Nanobody design against a bacterial MarR family protein

Target, a bacterial MarR family protein: MEPTPTTQRHWTFLSNHGHVLILIAQDSEIRGRDIATKVGITERATQAIIADLVNAGYVERERRGRRNYYQVNLDLPLRHTVEAPHTIGELLKVLGSL

Starting nanobody (numbered sequentially along the chain, as is the target): QVQLVESGGGLVQAGGSLRLSCAASGRTFRIYNMGWFRQAPGKEREIVGAISRLGLFTYYADSVRGRVTISRDYAQNTVYLQMNSLKPEDTAVYYCAAAEGSLDFDWEQLVNADYWGQGTQVTVSS

A model of the two together, with the target as the first chain:
């Protein structure tokens, strides 16, 4: 990937997986389009991230009609060795998302 | 690829309690959305309740709500159905079911589950 030549590079401390998870923890009935808007990514990218979170066991999703309901598995550890042994629940609590 | 074995059935007096177990085993085991169903003689099989792959969602049929609890033990790959305040109407063969490959907890689709146990008889006498 090429750097953007004329503007300062924007970065955040968390990945978009972290951003999506925060939004889900804050609103278990959040819609995918609202996640996409708030994170600043496409709906397709949003669904891919949600699938990653579900497949890895951080999130479960229940479909009821046209709506999705989410729950977060707070007891799982964070994924990087630098972050061990802390859990996702600890991170979300610090961020005020619980 | 999963085998399901129910246990814990038997004869109990009305008002009593039973705990049913569903042990899951197989060469390749995946965590499934799991359900309990029952079938009384001459009646259609009906859902009793369900639990999601990670246990974060549960569902209970109205006929048993408040009297049953579904739980699971990850170390033993076992799902339980605790039944309290049993009534003669709860008399049935109870079946465990498992559905694979779904990202979503969709308890309505468990009637079409891929895997079923052989069933365990529960008889509630008045």
């Amino acid at each position: 990937m090429e750097p953007t030549p004329t503007t300062q590079r924007h970065w955040t401390f968390l990945s978009n997986h972290g951003h999506v998870l925060i939004l889900i923890a804050q609103d278990s009935e959040i819609r995918g389009r609202d996640i996409a808007t708030k994170v600043g990514i496409t709906e397709r990218a949003t669904q891919a991230i949600i699938a990653d979170l579900v497949n890895a066991g951080y999130v479960e999703r229940e479909r009821r009609g046209r709506r999705n309901y989410y729950q977060v598995n707070l007891d799982l550890p964070l994924r990087h060795t630098v972050e061990a042994p802390h859990t996702i629940g600890e991170l979300l609590k610090v961020l005020g998302s619980l | 690829q999963v085998q399901l074995v129910e246990s814990g059935g038997g004869l109990v007096q009305a008002g009593g309690s039973l705990r049913l177990s569903c042990a899951a085993s197989g060469r390749t085991f995946r965590i499934y959305n799991m359900g309990w169903f029952r079938q009384a003689p001459g009646k259609e099989r009906e859902i009793v309740g369900a639990i999601s792959r990670l246990g974060l969602f549960t569902y209970y049929a109205d006929s048993v709500r408040g009297r049953v609890t579904i739980s699971r033990d990850y170390a033993q790959n076992t799902v339980y159905l605790q039944m309290n305040s049993l009534k003669p109407e709860d008399t049935a063969v109870y079946y465990c079911a498992a559905a694979e490959g779904s990202l979503d907890f969709d308890w309505e689709q468990l009637v079409n589950a891929d895997y079923w146990g052989q069933g365990t008889q529960v008889t509630v006498s008045s």

All structures and binding outcomes here are computational predictions, not measurements.

1. Computationally, the binder carrying D104->Y compares favorably with the starting design. The old aspartate, in CDR3, forms salt bridges with target R61 and R63. Tyrosine gives these up and lies against target R61, E62, R63 and N68. Binder L103 also gains a contact with target A51 and a backbone hydrogen bond to R61, while binder F105 loses touch with E62. A broad ring against these long side chains seems to be worth more than the charge pairing. This mutant becomes the current lead.

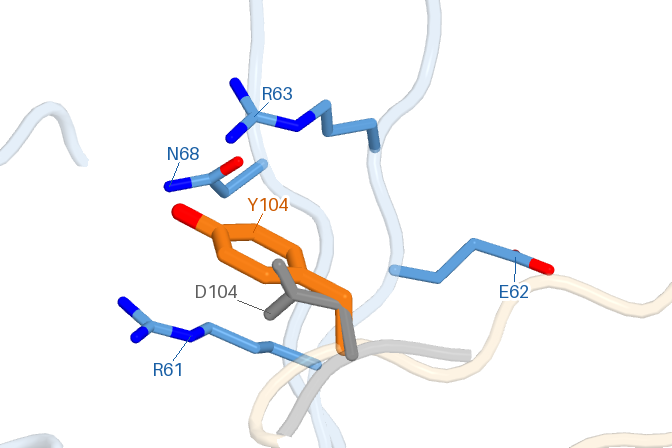
D104->Y with target R61, E62, R63 and N68; in all close-ups the old side chain is gray, the new one orange and the target blue. These views use one predicted model apiece and draw its polar contacts as dashes; some don't hold up in repeat predictions, and the text doesn't count them.

2. The mutant with R53->K and L56->V is predicted to bind far more weakly than the current lead. In the lead's CDR2, R53 hydrogen-bonds to the backbone of target V54, and L56 touches target E60, Q71 and N73 while making a backbone hydrogen bond to E60. The mutant cannot be placed reliably on the target. Valine may be too short to cover that patch, but this pair does not separate the two swaps.

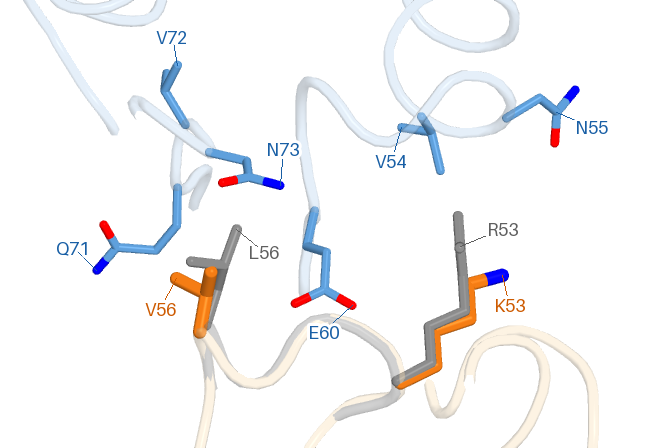
R53->K and L56->V overlaid on the earlier design's pose, with target V54, N55, E60, Q71, V72 and N73.

3. With L54->P and F57->Y, predicted binding suffers badly. Binder L54 rests on target G57 and E60 and makes a backbone hydrogen bond to E60. Binder F57 spans two target strands, touching E60, R61, E62, Y69, Y70 and Q71. No convincing complex emerges for the mutant. Proline removes a backbone NH and tyrosine adds a hydroxyl to a closely surrounded ring, so either could be at fault.

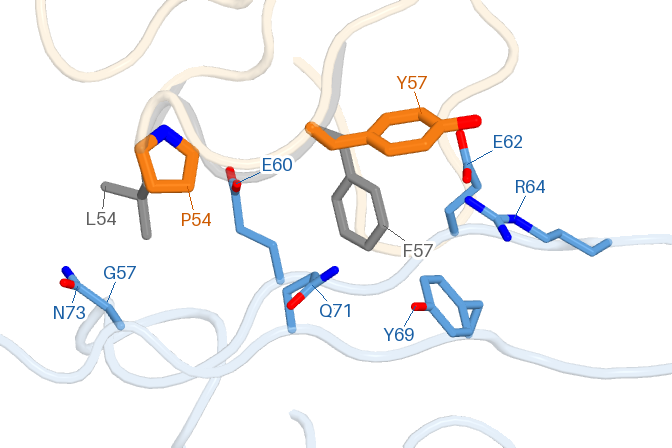
L54->P and F57->Y overlaid on the earlier design's pose, with target G57, E60, E62, R64, Y69, Q71 and N73.

4. R53->K alone is predicted to produce binding about equivalent to that of the current lead. The arginine's hydrogen bond to the backbone of target V54 goes, and the lysine makes a backbone hydrogen bond to target E60. Another long, positive side chain evidently serves here, which points to L56->V, alone or in combination, as the problem in mutant 2. The lead keeps R53.

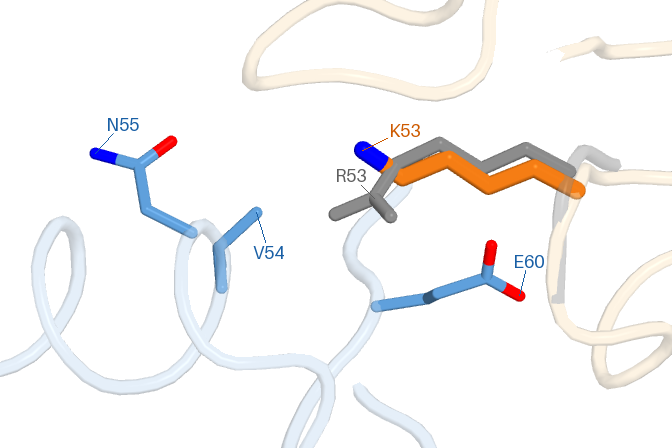
R53->K with target V54, N55 and E60.

5. Bearing F57->L and Y104->G, the binder is expected to hold the target much less strongly. The two original rings cover the target's strands, F57 around E60 to E62 and Y69 to Q71, and Y104 around R61 to R63 and N68. Leucine is smaller and glycine has no side chain, and the mutant has no dependable pose. Lost packing is the likely cause, though its division between the sites is unknown.

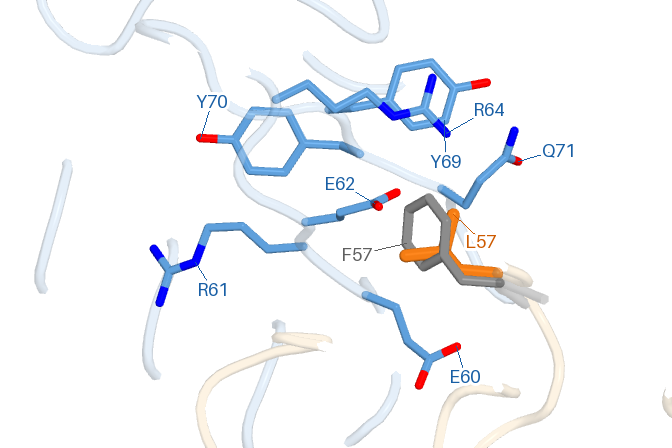
F57->L with target E60, R61, E62, R64, Y69, Y70 and Q71.

6. Here is what F57->Y does by itself: it sharply lowers predicted affinity. The phenylalanine's contacts across target E60 to E62 and Y69 to Q71 give way to an uncertain pose. The only addition is a hydroxyl, which may not fit or may be buried without a partner. This swap could account for mutant 3 unaided, leaving the effect of proline at binder position 54 unknown.

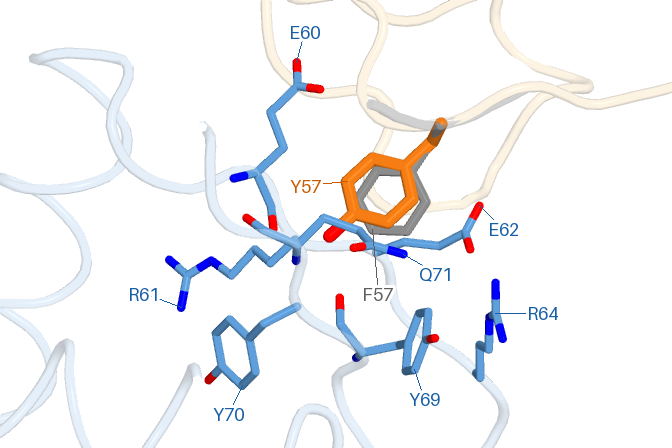
F57->Y overlaid on the earlier design's pose, with target E60, R61, E62, R64, Y69, Y70 and Q71.

7. In the calculation, the binder carrying F57->Y and Y104->F compares very unfavorably with the current lead. In effect, a hydroxyl moves from the ring beside target R63 to the ring beside target Y69 and Q71, and again no trustworthy pose results. Since F57->Y does this alone, the mutant says little about phenylalanine at 104, except that it offers no rescue.

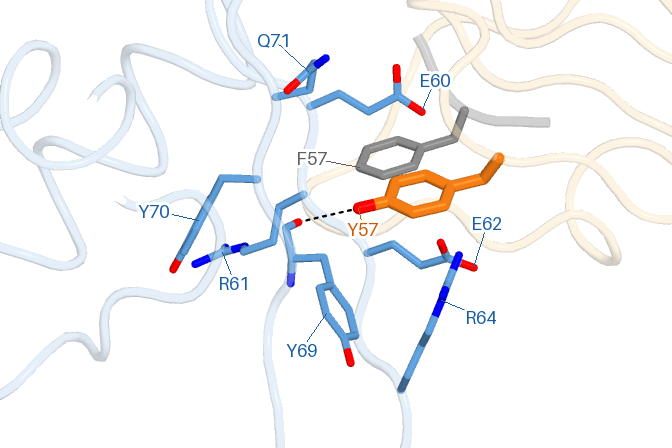
F57->Y with target E60, R61, E62, R64, Y69, Y70 and Q71.

8. The S52->A and R53->E mutant is predicted to show much weaker binding than the current lead. Binder S52 hydrogen-bonds to target E60, and binder R53 to the backbone of target V54. Alanine lacks the hydroxyl, and glutamate reverses a charge near the acidic E60. Either could explain why the mutant finds no clear position on the target.

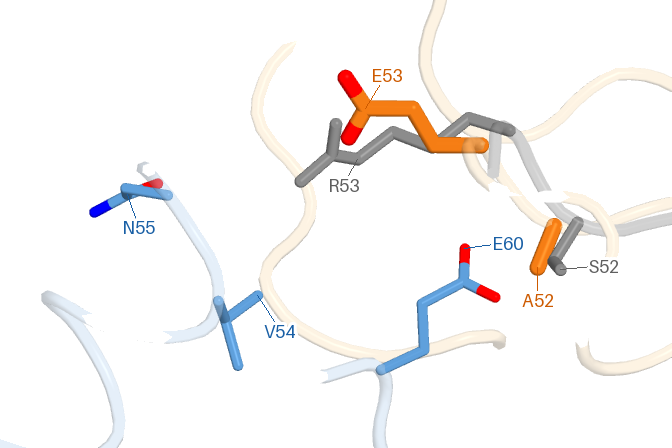
S52->A and R53->E with target V54, N55 and E60.

9. With I31->S and L56->F, predicted binding improves. Binder position 31, in CDR1, makes no consistent target contact before or after. F56 keeps the leucine's backbone hydrogen bond to target E60 and its contacts with E60, Q71 and N73, and also reaches V72. Binder R53 gains a backbone hydrogen bond to E60, and binder Y104 a hydrogen bond to target R63. Fuller coverage by the ring is a plausible reason, although neither swap is tested alone. Both pass into the current lead.

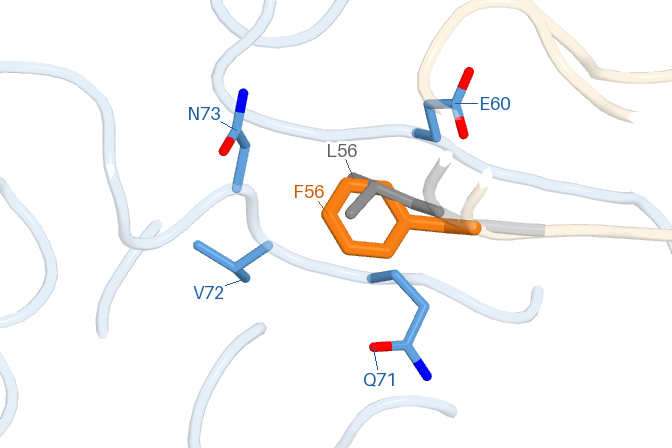
L56->F with target E60, Q71, V72 and N73.

10. G55->M with F56->S produces far looser modelled binding than the current lead. Binder position 55 only grazes target E60, whether glycine or methionine. S56 keeps the backbone hydrogen bond to E60, adds another hydrogen bond to it and still touches Q71, but no longer reaches target V72 or N73. The extra bond may be poor compensation for the ring, and replacing glycine could also strain the loop.

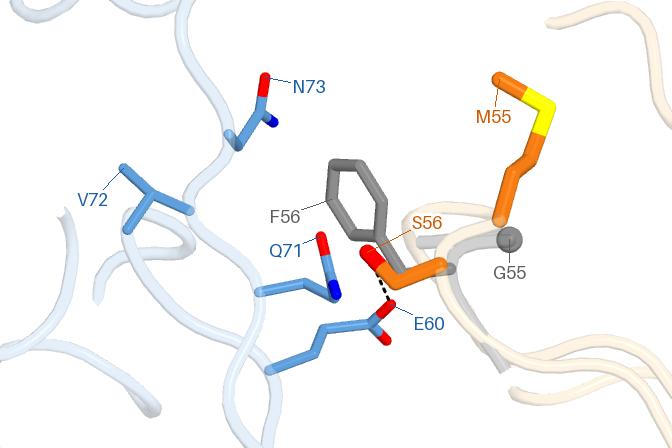
G55->M and F56->S with target E60, Q71, V72 and N73.

11. Bearing Y104->V, the binder is predicted to bind less strongly than the current lead. Valine still touches target R61, E62 and R63, but loses the tyrosine's contact with N68 and its hydrogen bonds to both arginines. Hydrophobicity alone seems insufficient here, and reach and hydrogen bonding probably both count.

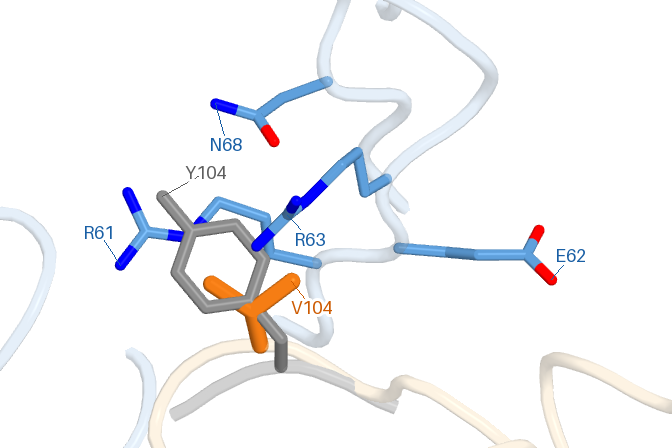
Y104->V with target R61, E62, R63 and N68.

12. As for R53->L, it lowers computed affinity. Leucine keeps the backbone hydrogen bond to target E60 but loses the bond to the backbone of target V54, and binder L54 slips away from target G57. Lysine also lacks the V54 bond, at no evident cost in mutant 4, so that loss is an incomplete explanation. A long, positive side chain near the acidic E60 may be what matters.

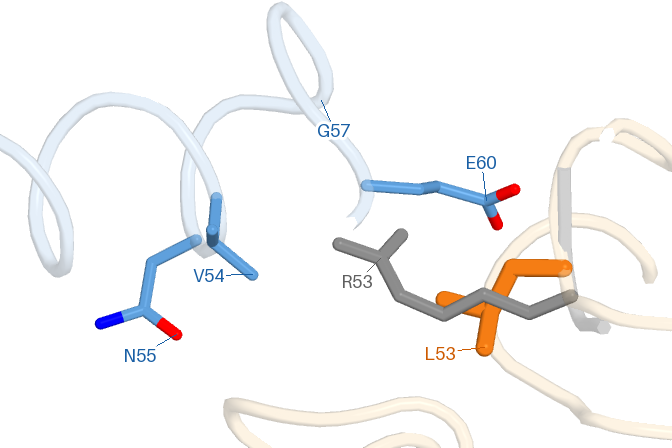
R53->L with target V54, N55, G57 and E60.

13. Computationally, the binder carrying S52->G and L54->V compares unfavorably with the current lead. Glycine gives up the serine's hydrogen bond to target E60 and hardly reaches that residue. The new valine retains the leucine's contacts and adds target N73, while binder G55 and F57 gain backbone hydrogen bonds to E60. These gains do not explain the decline. Losing the serine hydroxyl may outweigh them, but that swap is not isolated.

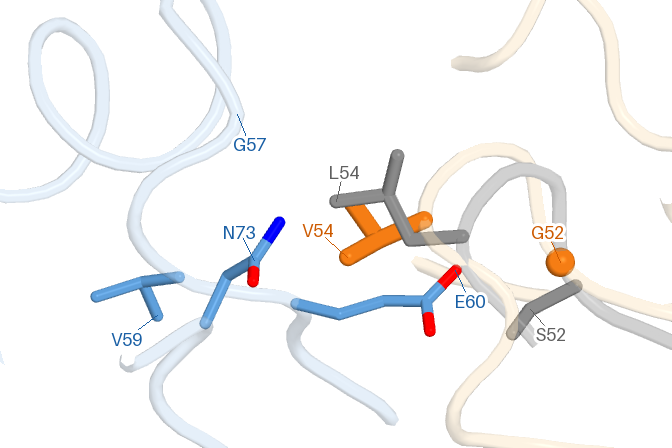
S52->G and L54->V with target G57, V59, E60 and N73.

14. The mutant with Y104->T and F105->W is expected to bind far more weakly than the current lead. In the lead, Y104 covers target R61 to R63 and N68, and F105 forms a backbone-to-backbone hydrogen bond with R61. The mutant's placement is unreliable. Threonine removes much of the packing surface, and the bulkier tryptophan might disturb the backbone pairing.

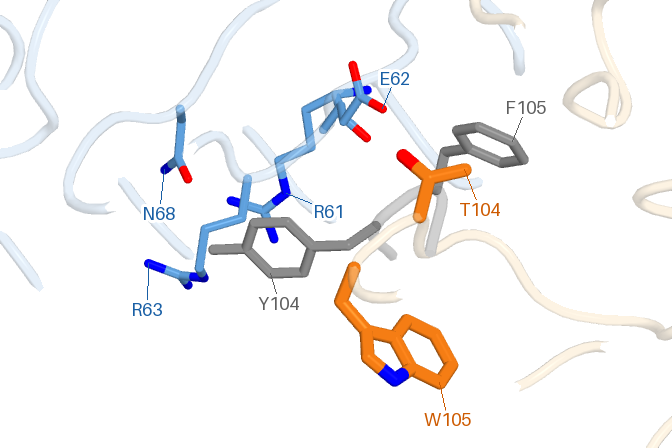
Y104->T and F105->W overlaid on the earlier design's pose, with target R61, E62, R63 and N68.

15. With F56->N and F57->A, predicted binding suffers severely. Together the two CDR2 rings cover target E60 to E62 and Y69 to N73. With a small polar group and a methyl in their place, the binder has no credible pose. This fits a need for large nonpolar side chains here, without showing which loss costs more.

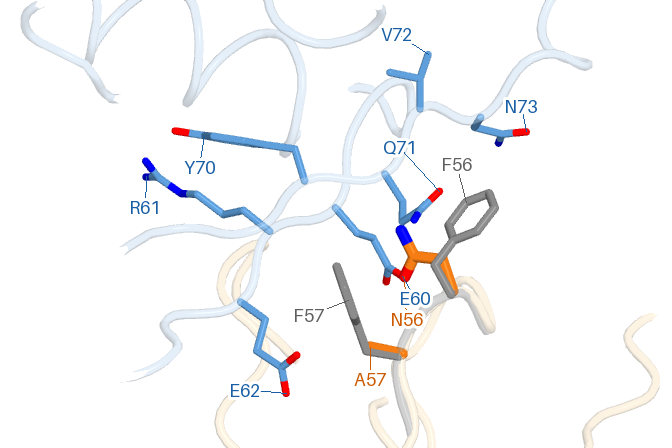
F56->N and F57->A overlaid on the earlier design's pose, with target E60, R61, E62, Y70, Q71, V72 and N73.

16. L103->S with Y104->T is expected to produce much looser binding than the current lead. Binder L103 rests on A51 and V54 of the target helix, and serine loses both contacts. Threonine still touches target R61 to R63, but loses N68 and the hydrogen bond to R63. Both new residues hydrogen-bond to R61, which apparently cannot make up for the missing bulk.

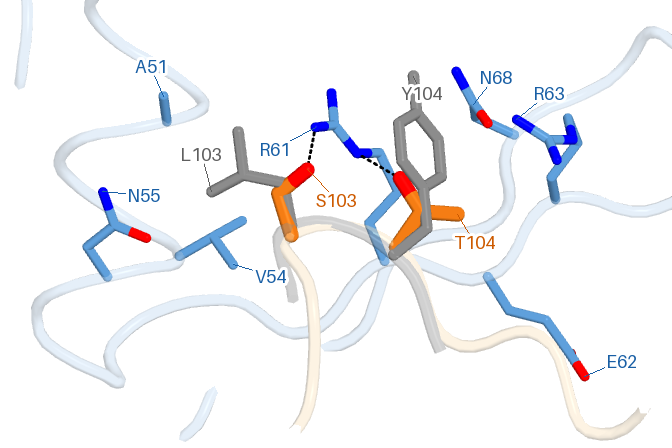
L103->S and Y104->T with target A51, V54, N55, R61, E62, R63 and N68.

17. Bearing L54->H and Y104->E, the binder is modelled as binding far less strongly, with no settled pose. Histidine puts a polar ring where leucine meets target G57 and E60. Glutamate could in principle pair with target R61 and R63, but aspartate does so in the starting design and fares worse than tyrosine. Either swap may contribute.

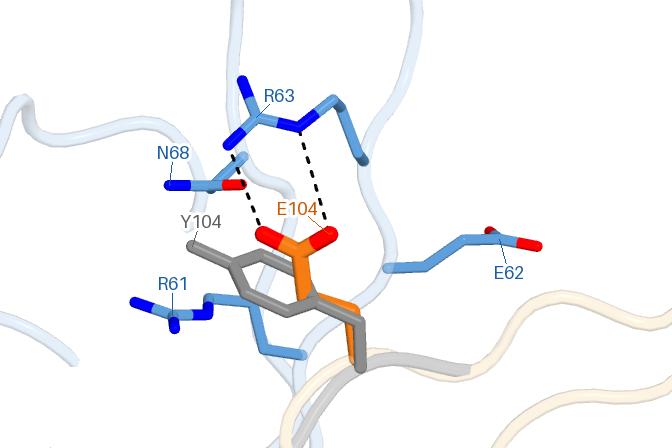
Y104->E with target R61, E62, R63 and N68.

18. Here is what F56->L and Y104->R do together: they greatly lower predicted affinity. The contacts of F56 around target Q71 to N73, and of Y104 around R61 to R63, give way to an ill-defined complex. Leucine at 56 is compatible with a pose in earlier leads, so suspicion falls mainly on the new arginine, which target R61 and R63 could repel.

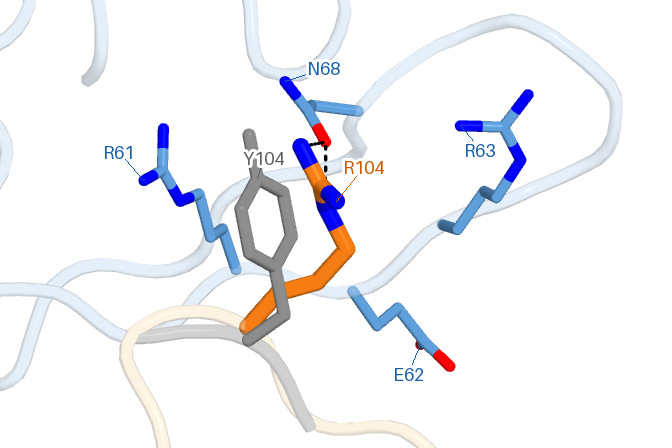
Y104->R with target R61, E62, R63 and N68.

19. Computationally, the binder carrying N33->D and S102->G compares favorably with the current lead. N33, in CDR1, has no consistent target contact, and aspartate brings a like charge near target E60. Binder position 102, in CDR3, only brushes target V54 before and after. The contacts do not explain the gain, although glycine might let the loop settle more easily. Both swaps are kept.

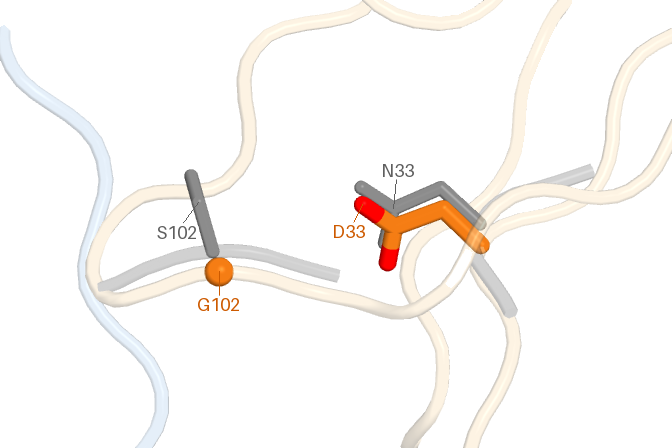
Close-up of N33->D and S102->G, with no target residue near enough to be drawn.

Mutant 19 is the best design overall, combining I31->S, N33->D, L56->F, S102->G and D104->Y. It is predicted to bind far better than the starting nanobody, with moderate confidence in the modelled interface.

Final sequence: QVQLVESGGGLVQAGGSLRLSCAASGRTFRSYDMGWFRQAPGKEREIVGAISRLGFFTYYADSVRGRVTISRDYAQNTVYLQMNSLKPEDTAVYYCAAAEGGLYFDWEQLVNADYWGQGTQVTVSS

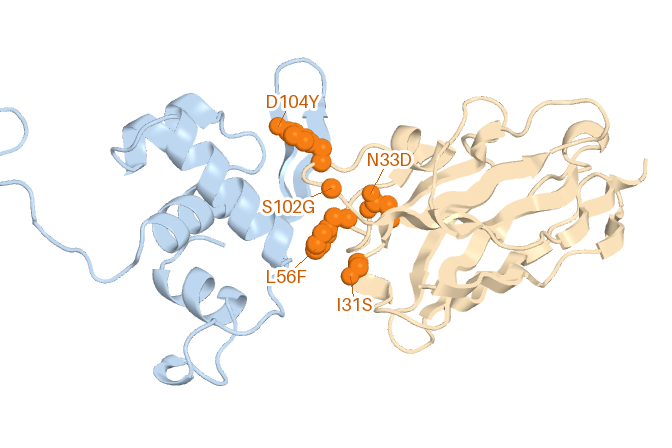
The whole final complex, with the target pale blue, the binder pale orange and the side chains that differ from the start as orange spheres.

The predictions favor a binder that covers the target's strands at E60 to R63 and N68 to V72 with large side chains, held in place by hydrogen bonds to E60 and R61. In CDR2, they favor phenylalanine at 57, where even tyrosine is poorly tolerated, and a large nonpolar residue at 56, with phenylalanine in the best design. Position 53 does best with arginine or lysine. S52, which hydrogen-bonds to target E60, and L54, which rests on target G57, are worth keeping, though neither is changed alone.

In CDR3, the predictions favor tyrosine at 104 against target R61 and R63, ahead of both aspartate and valine. Less directly, they support a hydrophobic residue at 103 against target A51 and V54, and an intact backbone pairing between binder 105 and target R61. The individual roles of binder S31, D33 and G102 remain unresolved. The changes the predictions disfavor are shrinking the side chains at 56, 57, 103 or 104, adding a hydroxyl at 57, removing the positive charge at 53, and trading broad packing for a small polar or charged contact.